Mutational analysis of a nanobody designed against ketohydroxyglutarate aldolase

The target is ketohydroxyglutarate aldolase from Actinomycetes, possibly a single domain of it: MSDRITVSVNDDHVTQIDDLAERLRTAGMRVDQVLSAAGMITGAVDQDRRASIAMVPGVAAVEDETSFQLPPPESDIQ

The starting binder is a nanobody (VHH) of 118 residues: QVQLVESGGGLVRPGGSLRLSCAASGSISSLVVVGWYRQAPGKQRELVARIYRSGYIYYADSVKGRFTISRDNAKNAVYLQMNSLKPEDTAVYYCNAYELRGELYEYWGQGTQVTVSS

Structure prediction before any mutation:
Amino acid sequence: MSDRITVSVNDDHVTQIDDLAERLRTAGMRVDQVLSAAGMITGAVDQDRRASIAMVPGVAAVEDETSFQLPPPESDIQ
Amino acid sequence: QVQLVESGGGLVRPGGSLRLSCAASGSISSLVVVGWYRQAPGKQRELVARIYRSGYIYYADSVKGRFTISRDNAKNAVYLQMNSLKPEDTAVYYCNAYELRGELYEYWGQGTQVTVSS
């Protein structure tokens, strides 16, 4: 079971966000977007690896994607 | 579409205080991060503070302990309380925000001047 997550980057690592993204990949995150201007990284992780993501140096917060995304209008079953 | 409007800038003596406001014309709850940048004449624009939707707050080292960022979702606004102002804080202060709706959307205010002078 995979969770879609958004990772907030703390200020010590904002200029090194690509290095953080690689550490997140090594920790088991499938990285979709590296949003350097906003200080955020998005992607997915298996539920049993999620705690490891929060412990990666440079991670300030981990949130579920449902806080950030709406379904596209054409994805509805009508 | 979000529009950001800054207010609260002005002229103040060293050691004084100002409170900047950033009012949003759209729902601030859709913004994943809101913050303040500043730009002094002849310098690059620099990040001063930002507040994430998660509650995480960043401050630049030069303002830690003197500036406080906050948000008020009921008033759809973000504030920057600036205390113990120094001449080197003189700059145009810009409100900035990001919205993540599949893609990242960037919004900027028009800026408000802060001048700290004897």
């Amino acid at each position: 079971m995979s969770d879609r997550i958004t990772v907030s980057v703390n200020d010590d690592h904002v200029t090194q966000i690509d290095d953080l993204a690689e550490r997140l990949r090594t920790a088991g995150m499938r990285v979709d977007q590296v949003l350097s201007a906003a200080g955020m990284i998005t992607g997915a992780v298996d539920q049993d690896r999620r705690a490891s993501i929060a412990m990666v140096p440079g991670v300030a917060a981990v949130e579920d994607e449902t806080s950030f995304q709406l379904p596209p209008p054409e994805s509805d079953i009508q | 579409q979000v529009q950001l409007v800054e207010s609260g800038g002005g002229l103040v003596r060293p050691g004084g205080s100002l409170r900047l406001s950033c009012a949003a014309s759209g729902s601030i709850s859709s913004l994943v991060v809101v913050g303040w940048y500043r730009q002094a004449p002849g310098k690059q624009r620099e990040l001063v503070a930002r507040i994430y939707r998660s509650g995480y707050i960043y401050y630049a080292d030069s303002v830690k302990g003197r500036f406080t960022i906050s948000r008020d979702n009921a008033k759809n606004a973000v504030y920057l309380q600036m205390n113990s102002l120094k001449p080197e804080d003189t700059a145009v202060y810009y409100c900035n925000a990001y919205e993540l709706r599949g893609e990242l959307y960037e919004y900027w205010g028009q800026g408000t001047q802060v001048t700290v002078s004897s």

Residues are numbered sequentially along each chain, without an antibody numbering scheme. All structures and binding outcomes described here are computational predictions, not measurements.

The site spans strands of the target that carry S8, L35, M40, A60 and E63, together with the helical residues D11, A37 and A38 and neighboring loops. In the starting complex, binder CDR1 places V32 on target M40 and V33 on A38. From CDR2, R50 and Y52 hydrogen-bond to the target backbone around A38, R53 rests on F68, S54 meets E63, and Y56 and Y58 lie near D11. From CDR3, Y98, L100 and L104 cover the patch formed by L35, A37 and A38. Each trial mutates the baseline, the best design up to that point, and is compared with it.

Trial 1. L104F, in CDR3, ranks better than the starting design. The leucine touches target L35 and A38, whereas the phenylalanine gives up A38 and spreads across Q33, L35, M40 and T42. Its broad ring probably covers this largely nonpolar strand surface more completely. Nearby contacts adjust, with binder V33 reaching M40 and R50 losing its hydrogen bond to the A38 backbone. F104 enters the baseline.

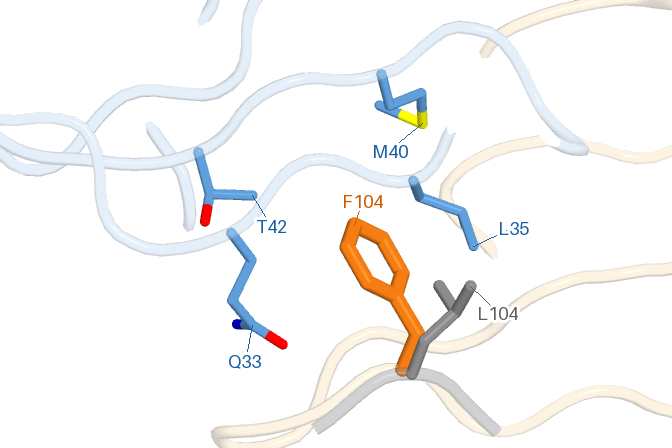
L104F beside target Q33, L35, M40 and T42, with the old binder laid onto the new pose; in the close-ups, the old side chain is gray, the new one orange and target residues blue. Each close-up shows one of several predicted models, with close polar atoms joined by dashes; the description keeps to bonds found in a majority of the models.

Trial 2. R53H, in CDR2, is predicted to be neutral. In the baseline, the arginine lies against target E63, forms a salt bridge with it and hydrogen-bonds to the E65 backbone. Histidine hydrogen-bonds to E63 and the S67 backbone, and packs against E63, S67 and F68. These contacts apparently compensate for the salt bridge, so a full positive charge seems dispensable here. With no net gain, R53 stays.

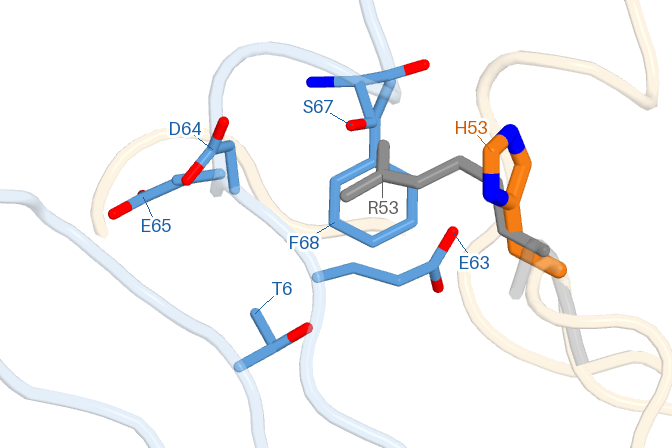
R53H with target E63, E65, S67 and F68.

Trial 3. The double mutation Y52H/Y98W is computed to be favorable. In CDR2, H52 preserves the tyrosine's packing on target S8 and M40 but exchanges a hydrogen bond to the A38 backbone for one to S8. In CDR3, W98 presents a larger ring to the same L35 and A38 that Y98 covers. Binder S54 also gains a hydrogen bond to S8, while Y56 adds packing on S8 and a hydrogen bond to D11. Either the richer polar network or the larger ring could be responsible, and both mutations are carried forward.

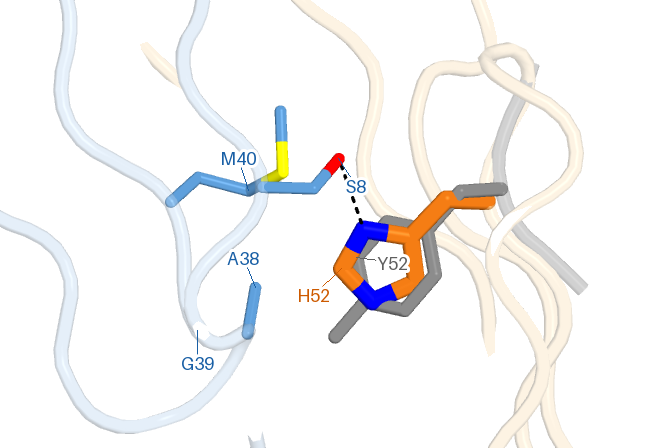
Y52H with target S8, A38, G39 and M40.

Trial 4. V32I/S54G ranks far worse. Isoleucine in CDR1 still rests on target M40, as valine does, but glycine in CDR2 loses the serine's hydrogen bonds to S8 and E63 and only grazes the latter. The pose shifts, separating binder V33 from M40 and loosening R53 from E63 and E65. The missing hydroxyl, a more flexible loop or the extra bulk at position 32 could each contribute.

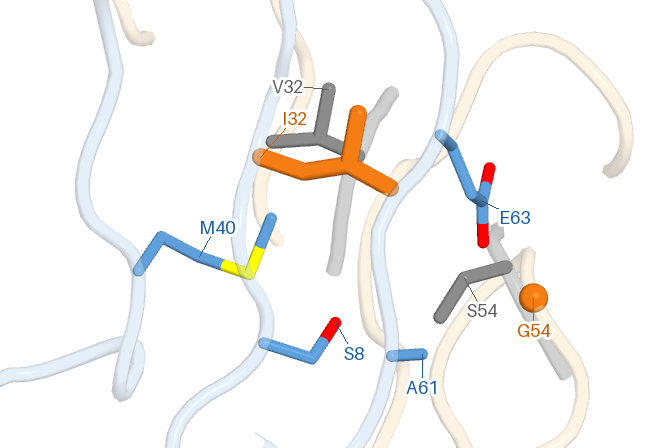
S54G and V32I with target S8, M40, A61 and E63.

Trial 5. R50Y, in CDR2, is predicted to be strongly deleterious. The baseline arginine forms a salt bridge with target D11, hydrogen-bonds to the A37 backbone and packs on A38. Tyrosine is uncharged and rigid, and probably cannot serve both the carboxylate and the backbone. The variant cannot be placed reliably on the target, so its own contacts are unknown.

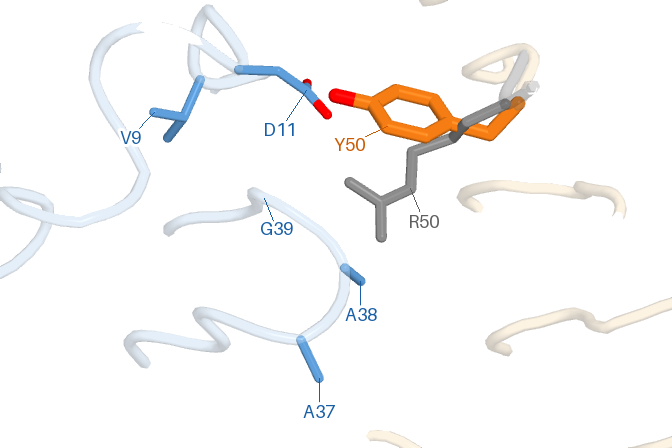
R50Y, laid onto the earlier design's pose, with target D11, A37, A38 and G39.

Trial 6. For Y56R, also in CDR2, the prediction is severely damaging. The tyrosine lies across target S8, N10 and A60 and hydrogen-bonds to both the side chain and the backbone of D11. Although arginine might seem a natural partner for an aspartate, no dependable binding mode emerges. A flat ring with a terminal hydroxyl appears to suit this surface better than a flexible, charged chain.

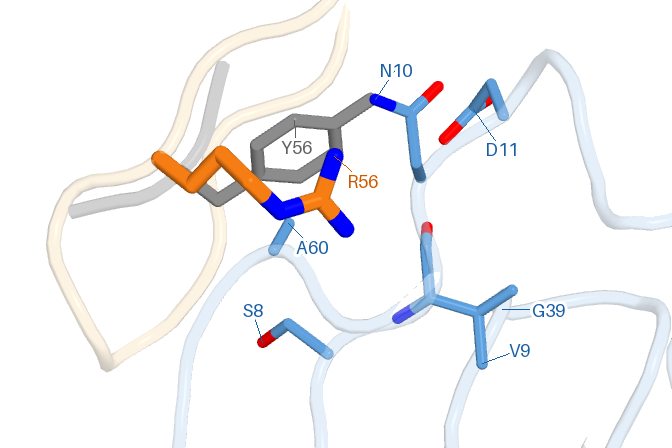
Y56R, laid onto the earlier design's pose, with target S8, N10, D11 and A60.

Trial 7. R50M is computed to be highly unfavorable. Methionine retains much of the arginine's length and flexibility, but can form neither the salt bridge to target D11 nor the hydrogen bond to the A37 backbone. Again the model finds no convincing arrangement of the complex. Reach and nonpolar packing alone therefore seem insufficient at this position.

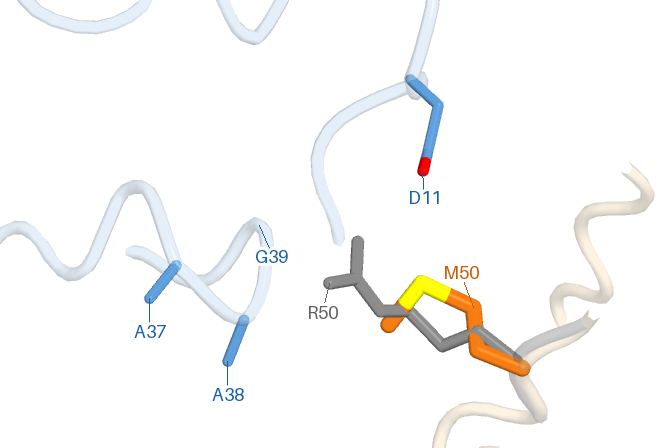
R50M, laid onto the earlier design's pose, with target D11, A37, A38 and G39.

Trial 8. R50T/Y56T ranks far below the baseline. Both original CDR2 side chains engage target D11, and the short threonines offer neither the charge of R50 nor the ring with which Y56 covers S8, N10 and A60. The binder's placement becomes uncertain. Because other substitutions at either position have this effect alone, the loss cannot be assigned to one of the pair.

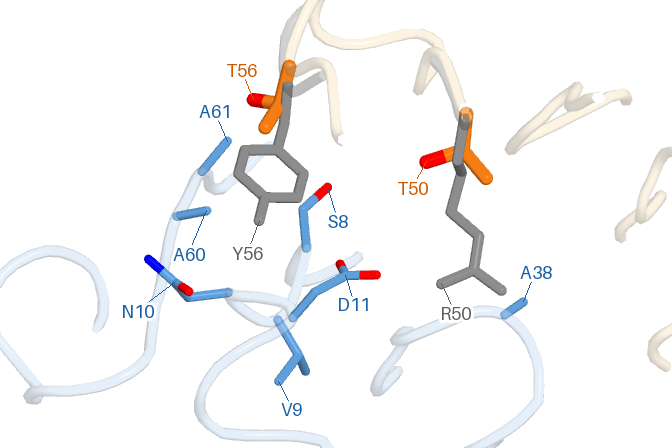
Y56T and R50T, laid onto the earlier design's pose, with target S8, N10, D11, A38 and A60.

Trial 9. R50K is predicted to be strongly beneficial. Lysine keeps the salt bridge with target D11, hydrogen-bonds to the backbone of A38 in place of A37, and gives up the arginine's packing on A38. The pose shifts, and binder Y56 now packs on D11 as well. Taken with the uncharged substitutions, this suggests that the position needs a positive charge, and that a compact ammonium group fits better than a broad guanidinium. K50 joins the baseline.

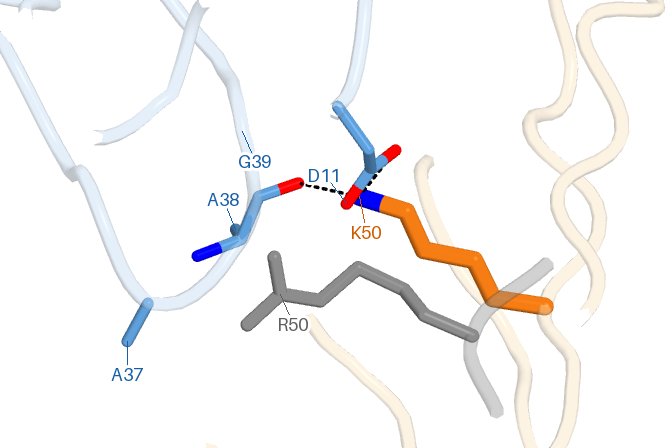
R50K with target D11, A37, A38 and G39.

Trial 10. V32F/Y56L is computed to be very unfavorable. Phenylalanine adds considerable bulk where the CDR1 valine meets target M40. Leucine removes the ring that covers S8, N10, D11 and A60, along with the hydroxyl available to D11. No trustworthy pose results. Crowding at position 32 and the loss of Y56 are both plausible causes, and this trial does not distinguish them.

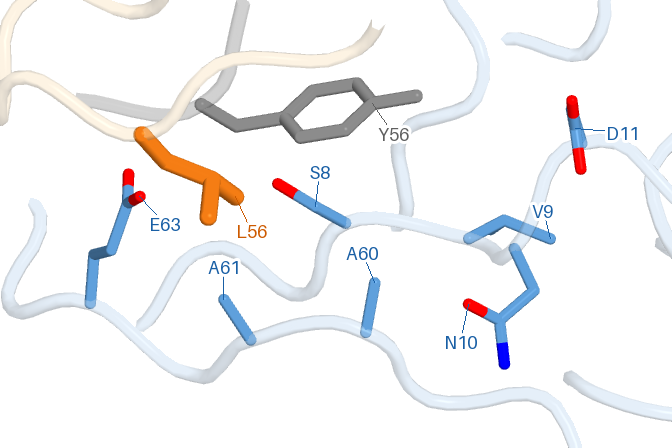
Y56L with target S8, N10, D11 and A60.

Trial 11. Y58R, in CDR2, ranks far worse. The tyrosine packs on target D11, and the arginine keeps that contact while adding a salt bridge. The only contact lost is between binder Y56 and D11, which hardly explains so large a decline. One possibility is that a second cation disturbs an aspartate already paired with K50 and hydrogen-bonded to Y56.

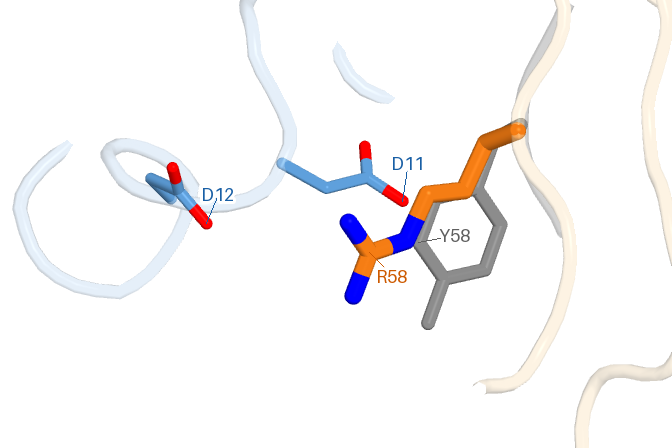
Y58R with target D11 and D12.

Trial 12. R53S is predicted to be deleterious. Serine hydrogen-bonds to target E63 and touches F68, but loses the arginine's salt bridge, its packing on E63 and its bond to the E65 backbone. Binder V32, V33 and S54 gain contacts, while Y56 leaves S8. Since histidine is tolerated, the shortfall is probably one of size, as both larger residues lie against E63 and also reach the backbone of the following loop.

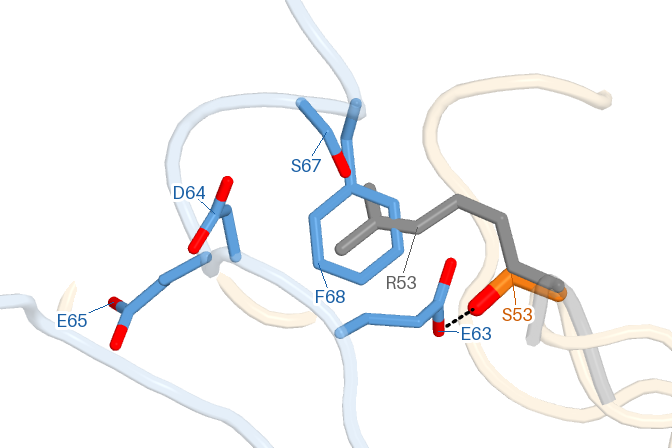
R53S with target E63, E65, S67 and F68.

Trial 13. L100H, in CDR3, is predicted to be highly damaging. In the current baseline the leucine packs against target E65. Histidine keeps this contact, adds packing on T42 and hydrogen-bonds to Q33, but the pose shifts and binder R53 loses its bond to the E65 backbone. The local contacts do not account for the outcome, and the cost may lie in the displacement of the binder.

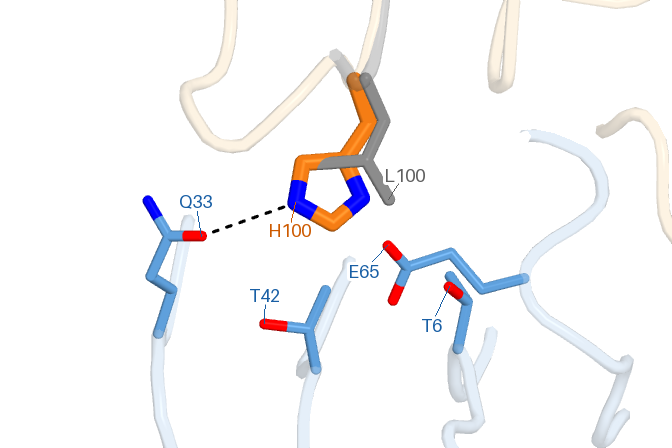
L100H with target T6, Q33, T42 and E65.

Trial 14. H52V/F104Q ranks much worse than the baseline. Valine in CDR2 cannot reproduce the histidine's hydrogen bond to target S8, and has less surface to offer S8 and M40. Glutamine in CDR3 substitutes a polar amide for the ring spanning Q33, L35, M40 and T42. The complex no longer has a well-defined pose, perhaps because rings are removed from both sides of M40 at once, although the individual effects are unresolved.

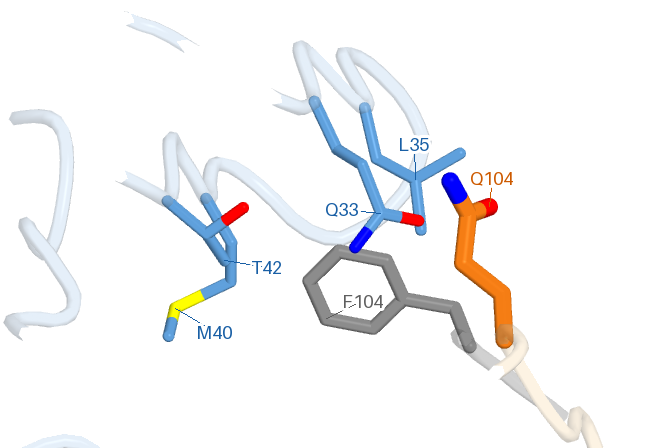
F104Q, laid onto the earlier design's pose, with target Q33, L35, M40 and T42.

Trial 15. V32I/R53L is computed to be strongly unfavorable. I32 maintains the contact with target M40, but L53 finds no lasting partner where arginine engages E63 and the E65 backbone. The binder moves, and its Y56 loses contact with S8. A nonpolar side chain is a poor chemical match for this acidic stretch. However, V32I also features in trial 4 and is never tested alone, so it may share responsibility.

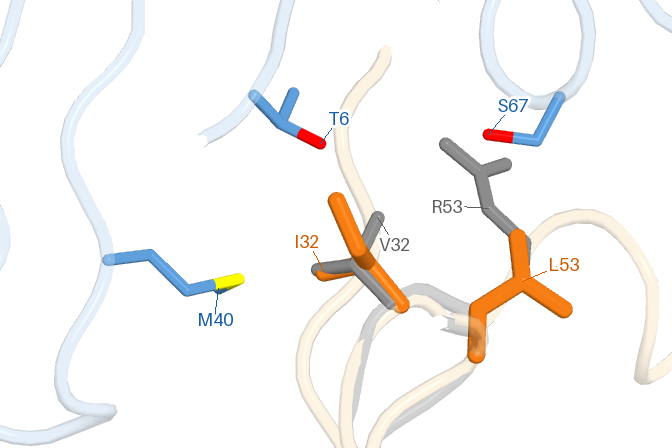
R53L and V32I with target T6, M40 and S67, the old binder laid onto the new pose.

Trial 16. F104Y ranks worse. The ring remains on target L35, M40 and T42 but leaves Q33, and the tyrosine forms hydrogen bonds to T6 and E65. As the pose shifts, binder W98 parts from L35, the G102 backbone loses its bond to Q33, and R53 loses its bond to the E65 backbone. Accommodating the hydroxyl seems to cost more across the interface than its new bonds return.

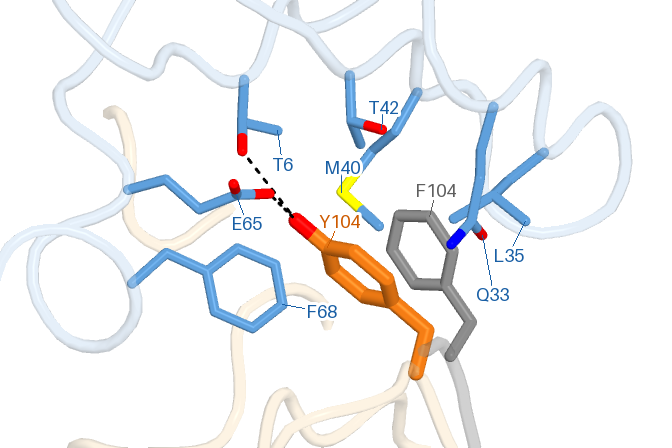
F104Y with target T6, Q33, L35, M40, T42 and E65, the old binder laid onto the new pose.

Trial 17. S54D, in CDR2, is predicted to be tolerated, with no clear change in rank. Aspartate preserves the serine's hydrogen bond to target S8 and its packing on E63, and also touches A61. A negative charge beside E63 might be expected to repel, yet no net penalty appears. A small polar residue able to bond with S8 may be sufficient. The baseline retains S54.

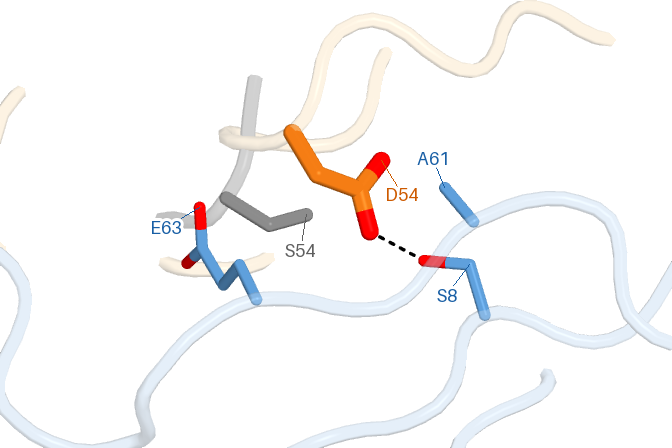
S54D with target S8, A61 and E63.

Trial 18. E103F, in CDR3, is predicted to be neutral. Both the glutamate and the phenylalanine only brush target Q33. That an acid can be exchanged for an aromatic ring with so little consequence suggests that this side chain lies largely outside the interface, unlike its neighbor F104. E103 is kept.

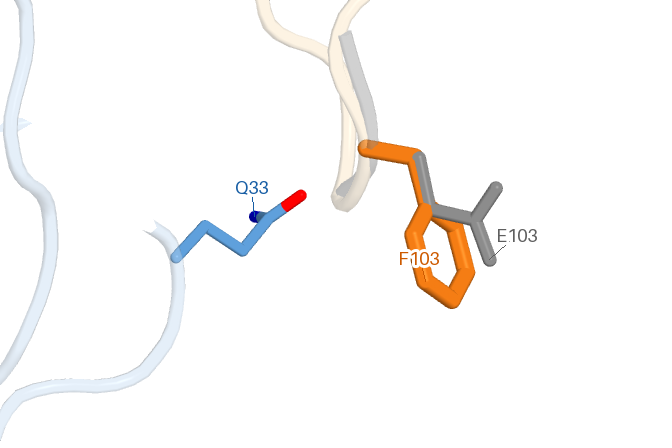
E103F with target Q33, the old binder laid onto the new pose.

Trial 19. F104W is predicted to be markedly deleterious. Tryptophan keeps target L35, M40 and T42, leaves Q33 and extends to T6 and F68. The binder shifts toward the target loop, with S30 meeting L70, V32 meeting F68 and R53 bonding to the S67 backbone. In exchange, R53 loses its packing on E63 and its bond to E65, and Y56 leaves S8. As with tyrosine, a side chain larger than phenylalanine appears to push CDR2 out of position.

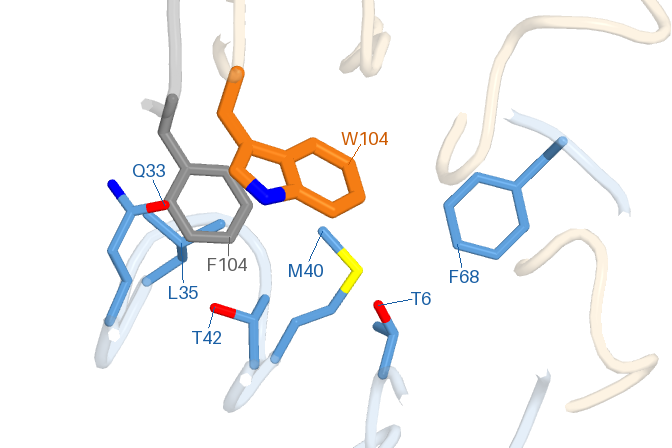
F104W with target T6, Q33, L35, M40, T42 and F68.

The best design overall is the baseline established in trial 9, which carries R50K/Y52H/Y98W/L104F. It ranks far better than the starting nanobody, and its interface is predicted with confidence.

Its sequence is: QVQLVESGGGLVRPGGSLRLSCAASGSISSLVVVGWYRQAPGKQRELVAKIHRSGYIYYADSVKGRFTISRDNAKNAVYLQMNSLKPEDTAVYYCNAWELRGEFYEYWGQGTQVTVSS

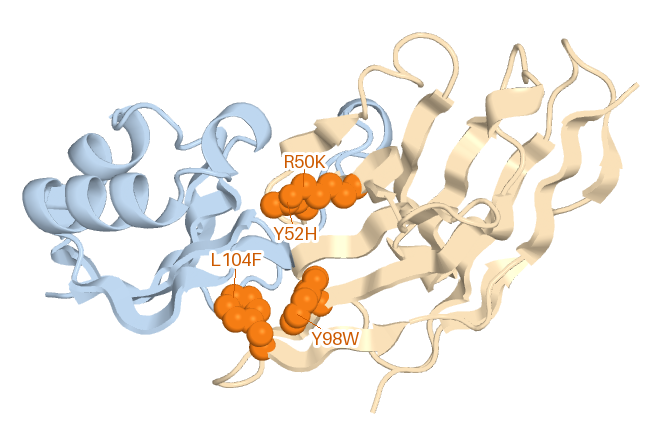
The whole final complex, with the target in pale blue, the binder in pale orange and the side chains that differ from the start as orange spheres.

The predictions favor a binder that combines polar anchors from CDR2 with closely fitted nonpolar packing. At target D11, they favor a positive charge at binder position 50, lysine above arginine, flanked by tyrosines at 56 and 58. Target S8 is met by hydrogen bonds from H52 and a small polar residue at 54, either serine or aspartate. The acidic stretch around E63 and E65 prefers a sizable hydrogen-bonding residue at 53, arginine or histidine, with leucine retained at 100. On the surface around L35, M40 and T42, phenylalanine is the best residue tried at 104, accompanied by valines at 32 and 33 and by W98, whose benefit is seen only together with H52. Position 103 appears permissive.

The predictions disfavor an uncharged residue at 50, arginine at 56 or 58, serine at 53, histidine at 100 and rings larger than phenylalanine at 104. Enlarging V32 is also suspect, though it is tested only in combination. On this target, an added salt bridge or hydrogen bond is not predicted to help when it comes at the expense of the contacts already holding the binder in place.